Review of a minibinder against an Oscillospiraceae DUF1499 domain-containing protein

The starting design, a 63-residue minibinder, lay across the strands of a DUF1499 domain-containing protein from Oscillospiraceae and reached into the adjoining loops.

Target sequence: MACERQLDFYLPVPVMDVFNYVASQKEIYKMKLAAVDRANFKVFFKHRANMLTWGEHITISFYDPQDGGCRIIVESKPAMATTLIDYGKNAENCNSVRQFILSSFNQPLNGQVR

Starting binder: DDYAWLEIPDDGGEWITVIIEKDKDKNKDDDSVFVYDDNGNKLMTFAEFKKKYAEKLKGIEIV

The two are predicted to dock like this:
Amino acid sequence: MACERQLDFYLPVPVMDVFNYVASQKEIYKMKLAAVDRANFKVFFKHRANMLTWGEHITISFYDPQDGGCRIIVESKPAMATTLIDYGKNAENCNSVRQFILSSFNQPLNGQVR
Amino acid sequence: DDYAWLEIPDDGGEWITVIIEKDKDKNKDDDSVFVYDDNGNKLMTFAEFKKKYAEKLKGIEIV
């Protein structure tokens, strides 16, 4: 069983603006850019682990909900499929990506509208 | 920054993870750079990978 985690969130910013911004980041916190798939609107990052772990692979997928906004799914999983315990790192990575994207576009972190 | 990775759709319709080593010497060609799966198995050279997945790599930038 993989120790993967994912988050699904939304922001009222066009998909192409959010995708292009994220694809232009050399790193998000300590997660480094690994690849960009413009045909499928996916961006791949990696988190460098210490000498005792293999680290994590982070996939950011961008979807157009047809309302002028952007829906994002962030997935973080161990870089090696044999990893059984992640000590919360995959969830932490997902939250860090969400915080980075929402704050970069001046969005509230809890998504509440008043 | 010692490898790139991505998910790519395979012929069976499943998405597979590929890990592409980076040449620290900067003098090796694609025939001397290898692609691995997420279990550490060597799959093929980067040259072979680019040829086999040429169509699916359209629009992909490997960093």

The binder's first strand set W5 against the target's sheet around F44 and H57, while binder G59, E61 and V63 formed backbone hydrogen bonds with target R38, V36 and A34. All structures and effects on binding were computed predictions, not measurements. Each candidate was made by mutating the incumbent, the best binder up to that point.

1. W5Y replaced the tryptophan that rested against target A34, F44, F45, H57 and I58 and hydrogen-bonded to the F45 backbone. With it, the binder was expected to bind far less tightly. Tyrosine hydrogen-bonded to target T59, as did binder T17 to target K77, but the smaller ring lost target F45 and I58, which probably cost more.

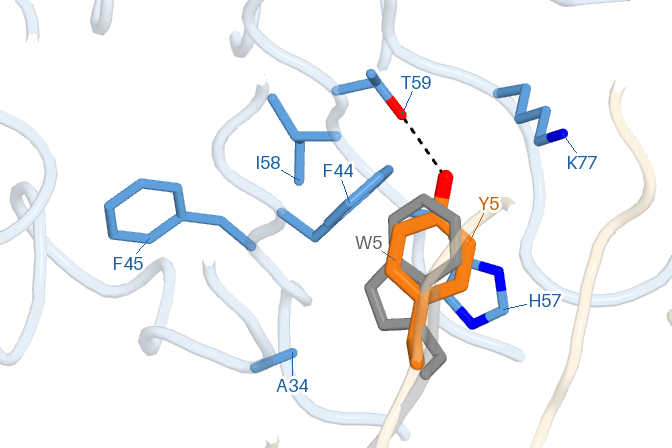
W5Y beside target A34, F44, F45, H57 and T59, with the old side chain gray, the new one orange and target residues blue. Each close-up shows one of several predicted models, with close polar atoms joined by dashes; the text goes by what most predictions agree on, which may be fewer bonds.

2. W5S changed the same tryptophan, N39D a loop residue grazing target M80, A81 and T82, and I60Y a fifth-strand residue lying against target D37. Once these were made, the modelled grip was far looser than the incumbent's. No reliable placement emerged. Losing the large ring was a plausible cause, though it was not isolated.

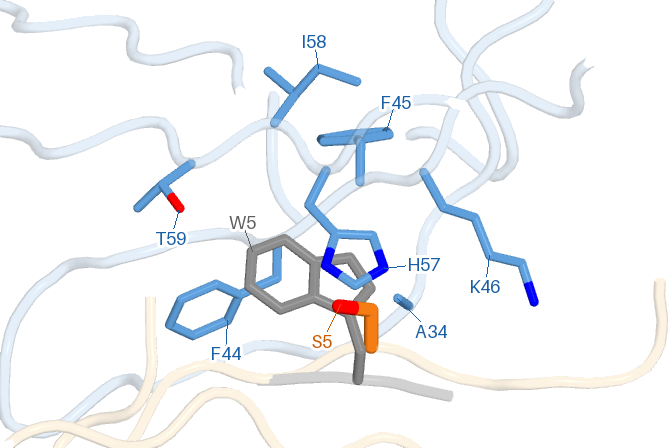
W5S overlaid on the earlier pose, near target F44, F45 and H57.

3. A4R altered a first-strand residue brushing target A34 and K46, W5Y again replaced the tryptophan, and D38R changed a loop residue whose backbone bonded to target A81. Together they improved predicted binding, and all three were carried forward. Binder R38 kept the backbone bond, added a hydrogen bond to the target's P78 backbone and lay against target K77, M80 and A81, despite sharing K77's charge. Binder R4 only grazed target K46, and binder Y5 bonded to target T59. Binder D2 gained a salt bridge to target R48, while binder Y3 and L6 lost packing. Since W5Y alone had fared badly, one or both arginines presumably supplied the gain.

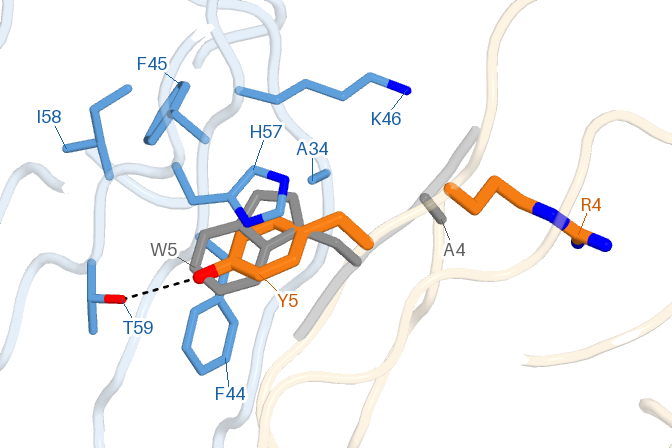
W5Y and A4R beside target A34, F44, K46, H57 and T59.

4. R4I, I19V and R38M changed the arginine near target K46, the second-strand isoleucine against target H57, and the arginine along target K77, M80 and A81. The bottom line was much poorer predicted binding. The binder had no dependable pose, so the cost of removing two positive charges could not be separated from that of shortening the isoleucine.

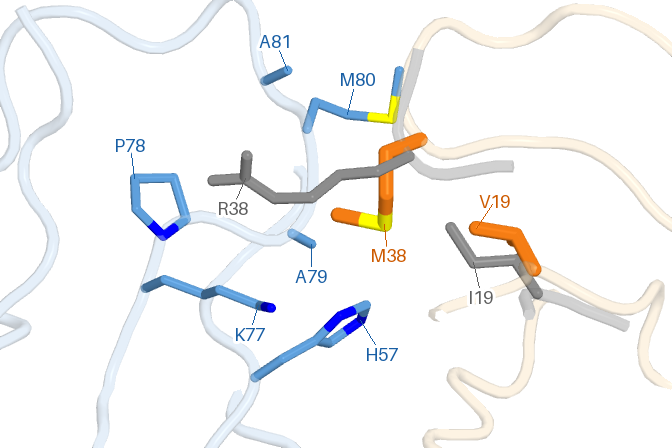
R38M and I19V overlaid on the earlier pose, near target H57, K77, M80 and A81.

5. Y5F removed the hydroxyl bonded to target T59, W15Y changed a second-strand ring against target N40 and K42, and R38D restored aspartate beside target A81. With these, the binder was expected to bind far less tightly. Binder F5 still covered the sheet, and binder Y15 hydrogen-bonded to target N40. Binder D38 kept only its backbone bond, and the salt bridge to target R48 disappeared. Losing the arginine's packing and the hydroxyl may both have mattered.

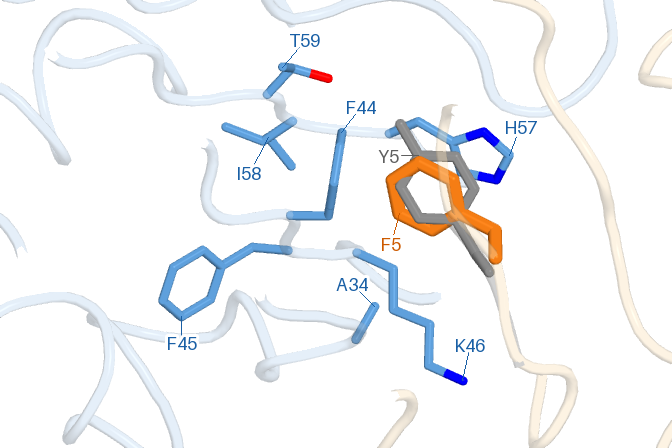
Y5F among target A34, F44, F45, K46, H57 and T59.

6. Y5W restored tryptophan in place of the tyrosine bonded to target T59, again with W15Y and R38D. Once these were made, the modelled grip was looser than the incumbent's. Binder W5 regained its bond to the target's F45 backbone, binder Y15 touched only target K42, and binder D38 again lacked packing. This candidate differed from the previous one only at position 5, so its smaller setback suggested that tryptophan suited the site better than phenylalanine, which has no side-chain hydrogen-bond donor.

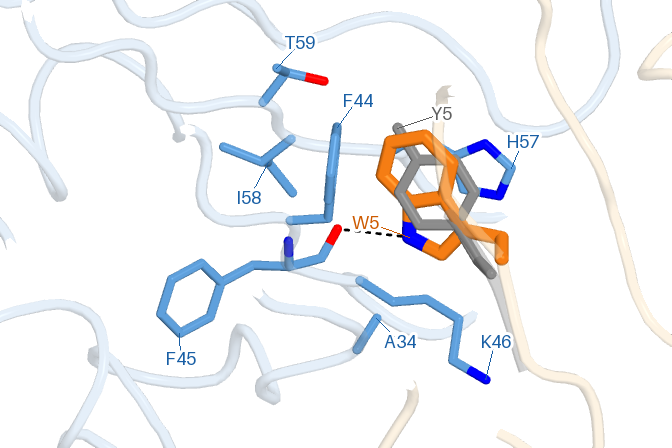
Y5W among target F44, F45, K46, H57 and I58.

7. D2Q neutralized the loop residue paired with target R48, I19Y enlarged the side chain against target H57, and E61I changed a fifth-strand residue backbone-bonded to target V36. In this binder, they severely impaired predicted binding. No trustworthy complex emerged. A lost salt bridge or crowding at target H57 could have contributed.

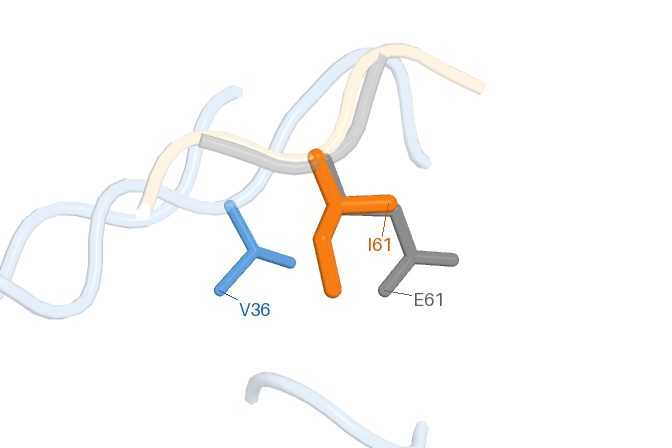
E61I beside target V36.

8. Y5A removed the ring against target A34, F44 and H57, while I60Q and I62M changed fifth-strand residues that respectively touched target D37 and skimmed target A34 and A35. The net prediction was much poorer binding. The binder's position became uncertain, perhaps because alanine could not cover the surface that tyrosine had occupied, although the other mutations could have shared the blame.

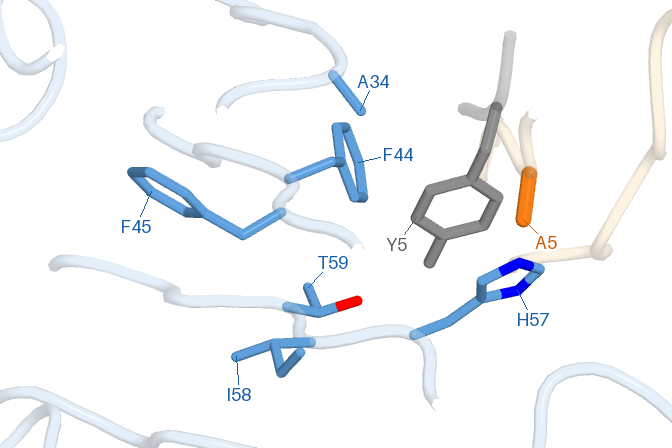
Y5A overlaid on the earlier pose, near target A34, F44 and H57.

9. E7S changed a first-strand glutamate that touched target F44, paired with target K77 and sat near the like-charged target E75. It came with W15F, at target N40 and K42, and R38D, at the target's M80 loop. With these, the binder was expected to bind far less tightly. Binder S7 and F15 preserved their packing, but binder D38 held only its backbone bond. Salt bridges to target K77 and R48 vanished, and a new hydrogen bond from binder T17 to target K77 apparently could not compensate.

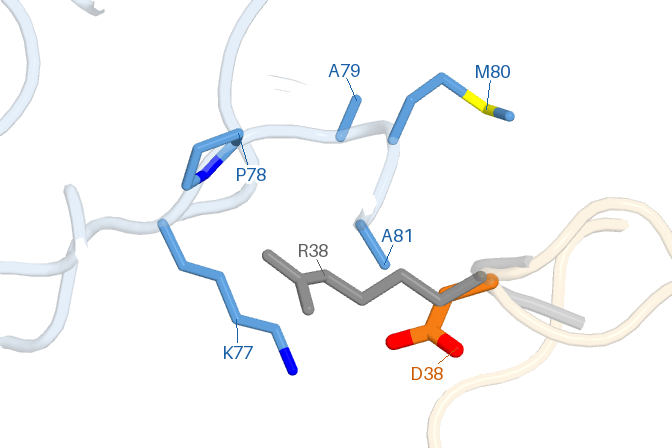
R38D beside target K77, P78, A79, M80 and A81.

10. Y5N replaced the ring over target F44 and H57, W15F shrank the one against target N40 and K42, and L57Y changed a helix residue with no lasting target contact. Once these were made, the computed grip was far looser than the incumbent's. No clear binding arrangement was found. A small polar amide at position 5 was a likely, but unisolated, cause.

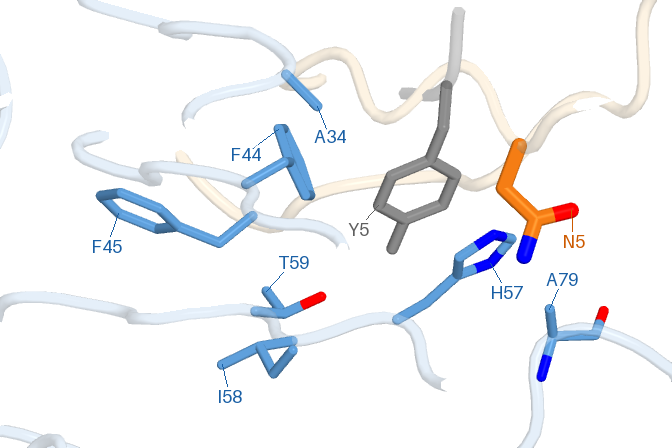
Y5N overlaid on the earlier pose, near target F44, H57 and T59.

11. Y5I replaced that same tyrosine, E7A removed the partner of target K77, and I19F changed the isoleucine against target H57. Introduced together, they greatly impaired predicted binding. The binder could not be placed reliably, leaving the lost ring, the lost charge and the added bulk all as possible reasons.

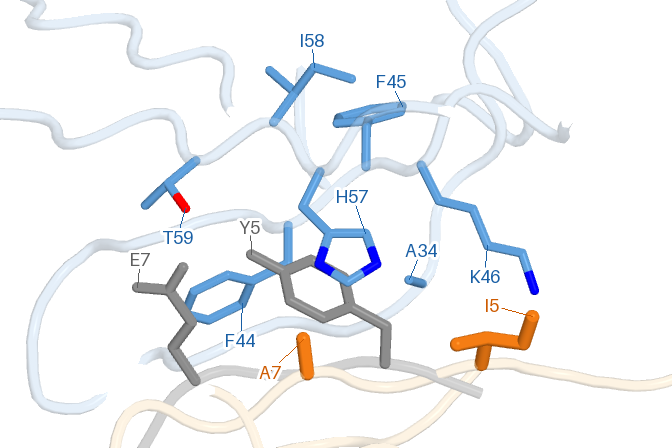
Y5I and E7A near target A34, F44, H57 and T59.

12. Y5L alone replaced the tyrosine that touched target A34, F44 and H57 and bonded to target T59. The bottom line was much poorer predicted binding, with no settled pose. Hydrophobicity alone seemed insufficient, as leucine offers neither a flat aromatic face nor a hydrogen-bonding tip.

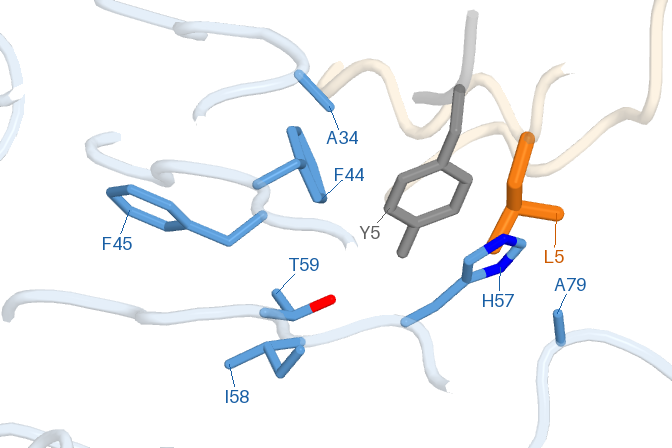
Y5L overlaid on the earlier pose, near target A34, F44, H57 and T59.

13. A47S added a hydroxyl to a helix residue that had no consistent target contact. With it, the binder was expected to bind about as tightly, and the incumbent stayed. Serine also remained clear of the target. Binder D2 gained a salt bridge to target K46, without evident benefit.

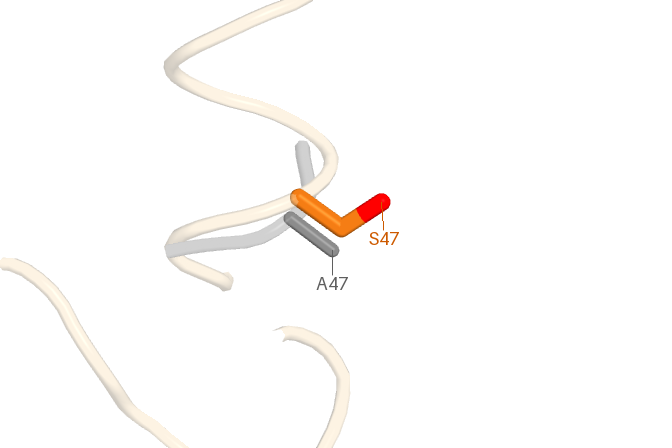
A47S, with no target residue near enough to draw.

14. R4E reversed the charge of the first-strand residue that brushed target K46. Once it was made, the modelled grip was far looser than the incumbent's, and the placement was uncertain. An acid near a lysine might have seemed attractive, and the faint original contact did not explain the result. The arginine may have helped balance the binder's acidic N-terminal region.

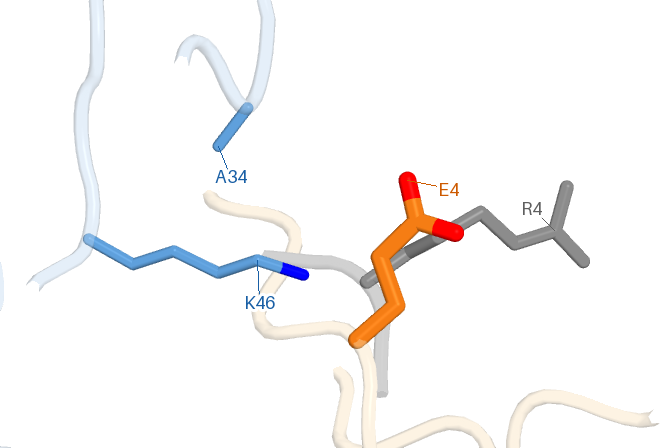
R4E overlaid on the earlier pose, near target A34 and K46.

15. P9Y replaced a first-strand proline that only skimmed target N40. In this binder, it improved predicted binding and was carried forward. The tyrosine made no persistent target contact, although binder D2 gained a salt bridge to target K46 and binder Y3 settled against that lysine. The benefit was probably indirect, perhaps because removing proline's backbone constraint let the strand sit better.

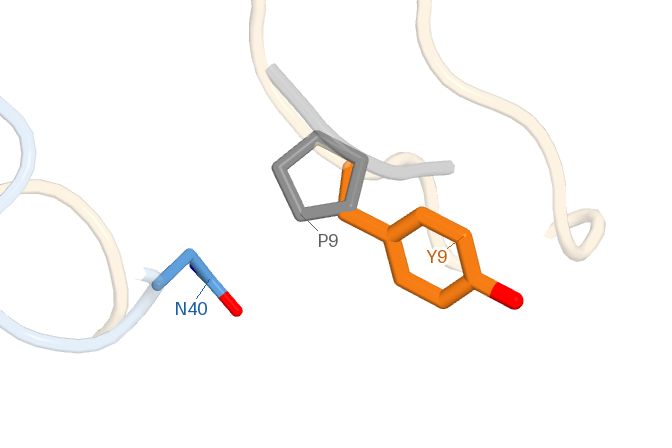
P9Y near target N40.

16. R4K exchanged the arginine grazing target K46 for another positive residue. The net prediction was poorer binding. Lysine made the same faint contact, while binder D2 lost its bridge to target K46 and binder E7 gained a hydrogen bond to target T59. That bridge had made little difference in candidate 13, so the contacts offered no firm explanation, but charge alone seemed not to account for arginine's value.

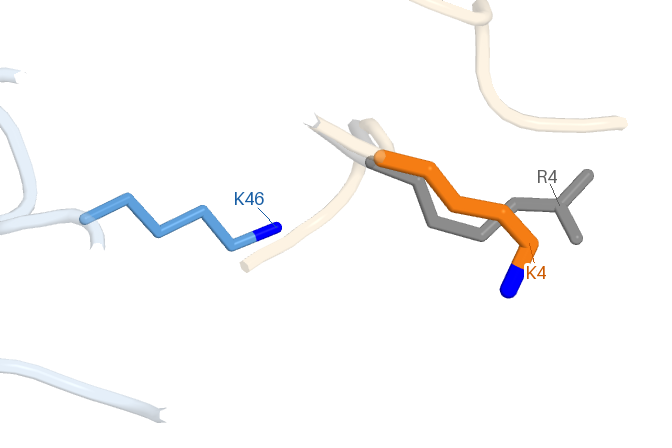
R4K beside target K46.

17. D2P removed the acid paired with target K46 and R48, I19S shrank the residue against target H57, and V63M lengthened the terminal residue against target L33 and A34. With these, the binder was expected to bind far less tightly. Methionine preserved valine's contacts, but proline left the target and serine scarcely reached it. Binder Y3 lost its packing against target K46 and its bond to target H57, and binder Y5 lost a contact with target F45. New contacts from binder D1 to target K46 and binder L6 to target F44 apparently fell short, leaving D2P and I19S the likelier causes.

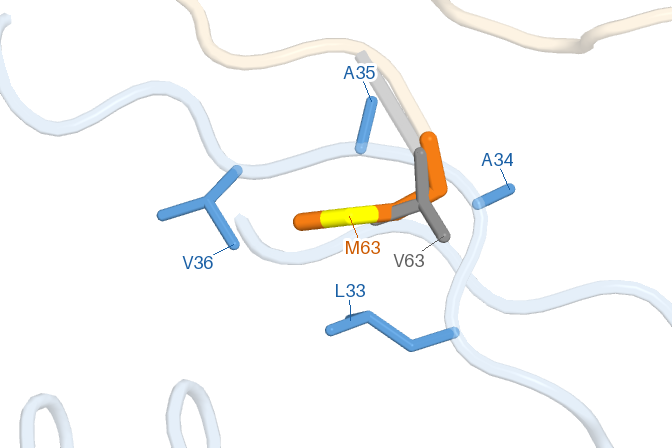
V63M beside target L33, A34, A35 and V36.

18. Y5D put an acid in place of the ring touching target A34, F44, F45 and H57. Once it was made, the computed grip was far looser than the incumbent's. No convincing pose remained, probably because a short, charged side chain covered little of this patch and was costly to bury.

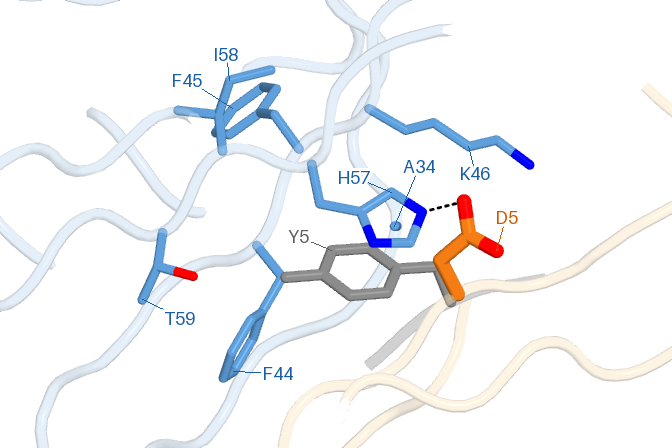
Y5D among target A34, F44, F45, H57 and T59.

19. Y5I replaced the same ring, D10P changed a first-strand residue without regular target contact, and R38D replaced the arginine along target K77, M80 and A81. Together they severely impaired predicted binding, leaving the binder's position unresolved. Two packing side chains had been replaced and proline can distort a strand, so any of the three could have contributed.

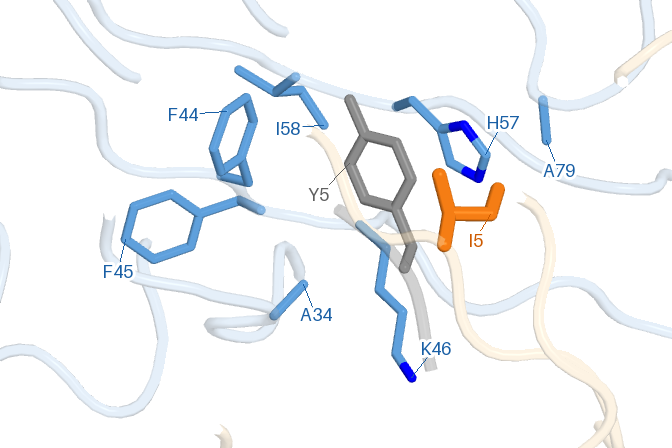
Y5I overlaid on the earlier pose, near target A34, F44, F45 and H57.

The best design overall was candidate 15, carrying A4R, W5Y, P9Y and D38R. It was predicted to bind more tightly than the start, with a confidently modelled interface.

Final binder: DDYRYLEIYDDGGEWITVIIEKDKDKNKDDDSVFVYDRNGNKLMTFAEFKKKYAEKLKGIEIV

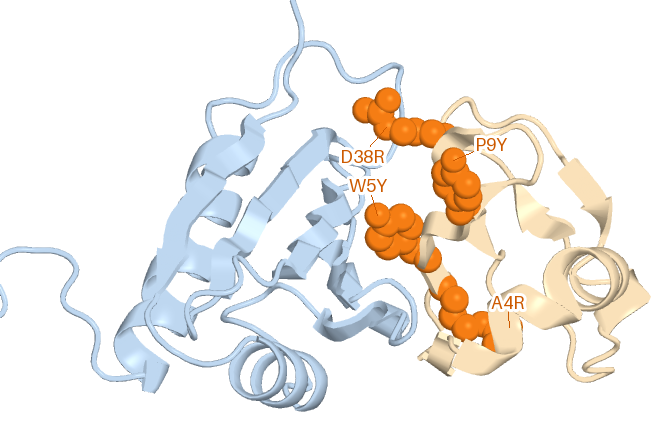
The whole final complex, with the target pale blue, the binder pale orange and side chains that differ from the start as orange spheres.

The predictions favored an aromatic, hydrogen-bonding side chain at binder position 5, over target F44 and H57. Tryptophan served better in the starting design, and tyrosine succeeded only alongside arginines at binder positions 4 and 38. Binder R38 lay along the target's K77 to A81 segment, though it was never mutated alone. Binder R4 outperformed lysine and glutamate despite minimal contact, and tyrosine was preferred to proline at binder position 9.

The favored design also kept binder D2 and E7 as acids facing target K46, R48 and K77, binder Y3 and I19 at target H57, binder W15 against target N40 and K42, and the backbone pairing with target A34, V36 and R38. Support for these came only from modelled contacts and combined mutations. The clearest things to avoid, by prediction, were a non-aromatic residue at binder position 5 and an acid at position 4, and every combination that removed the binder's R38 or I19 also lost ground.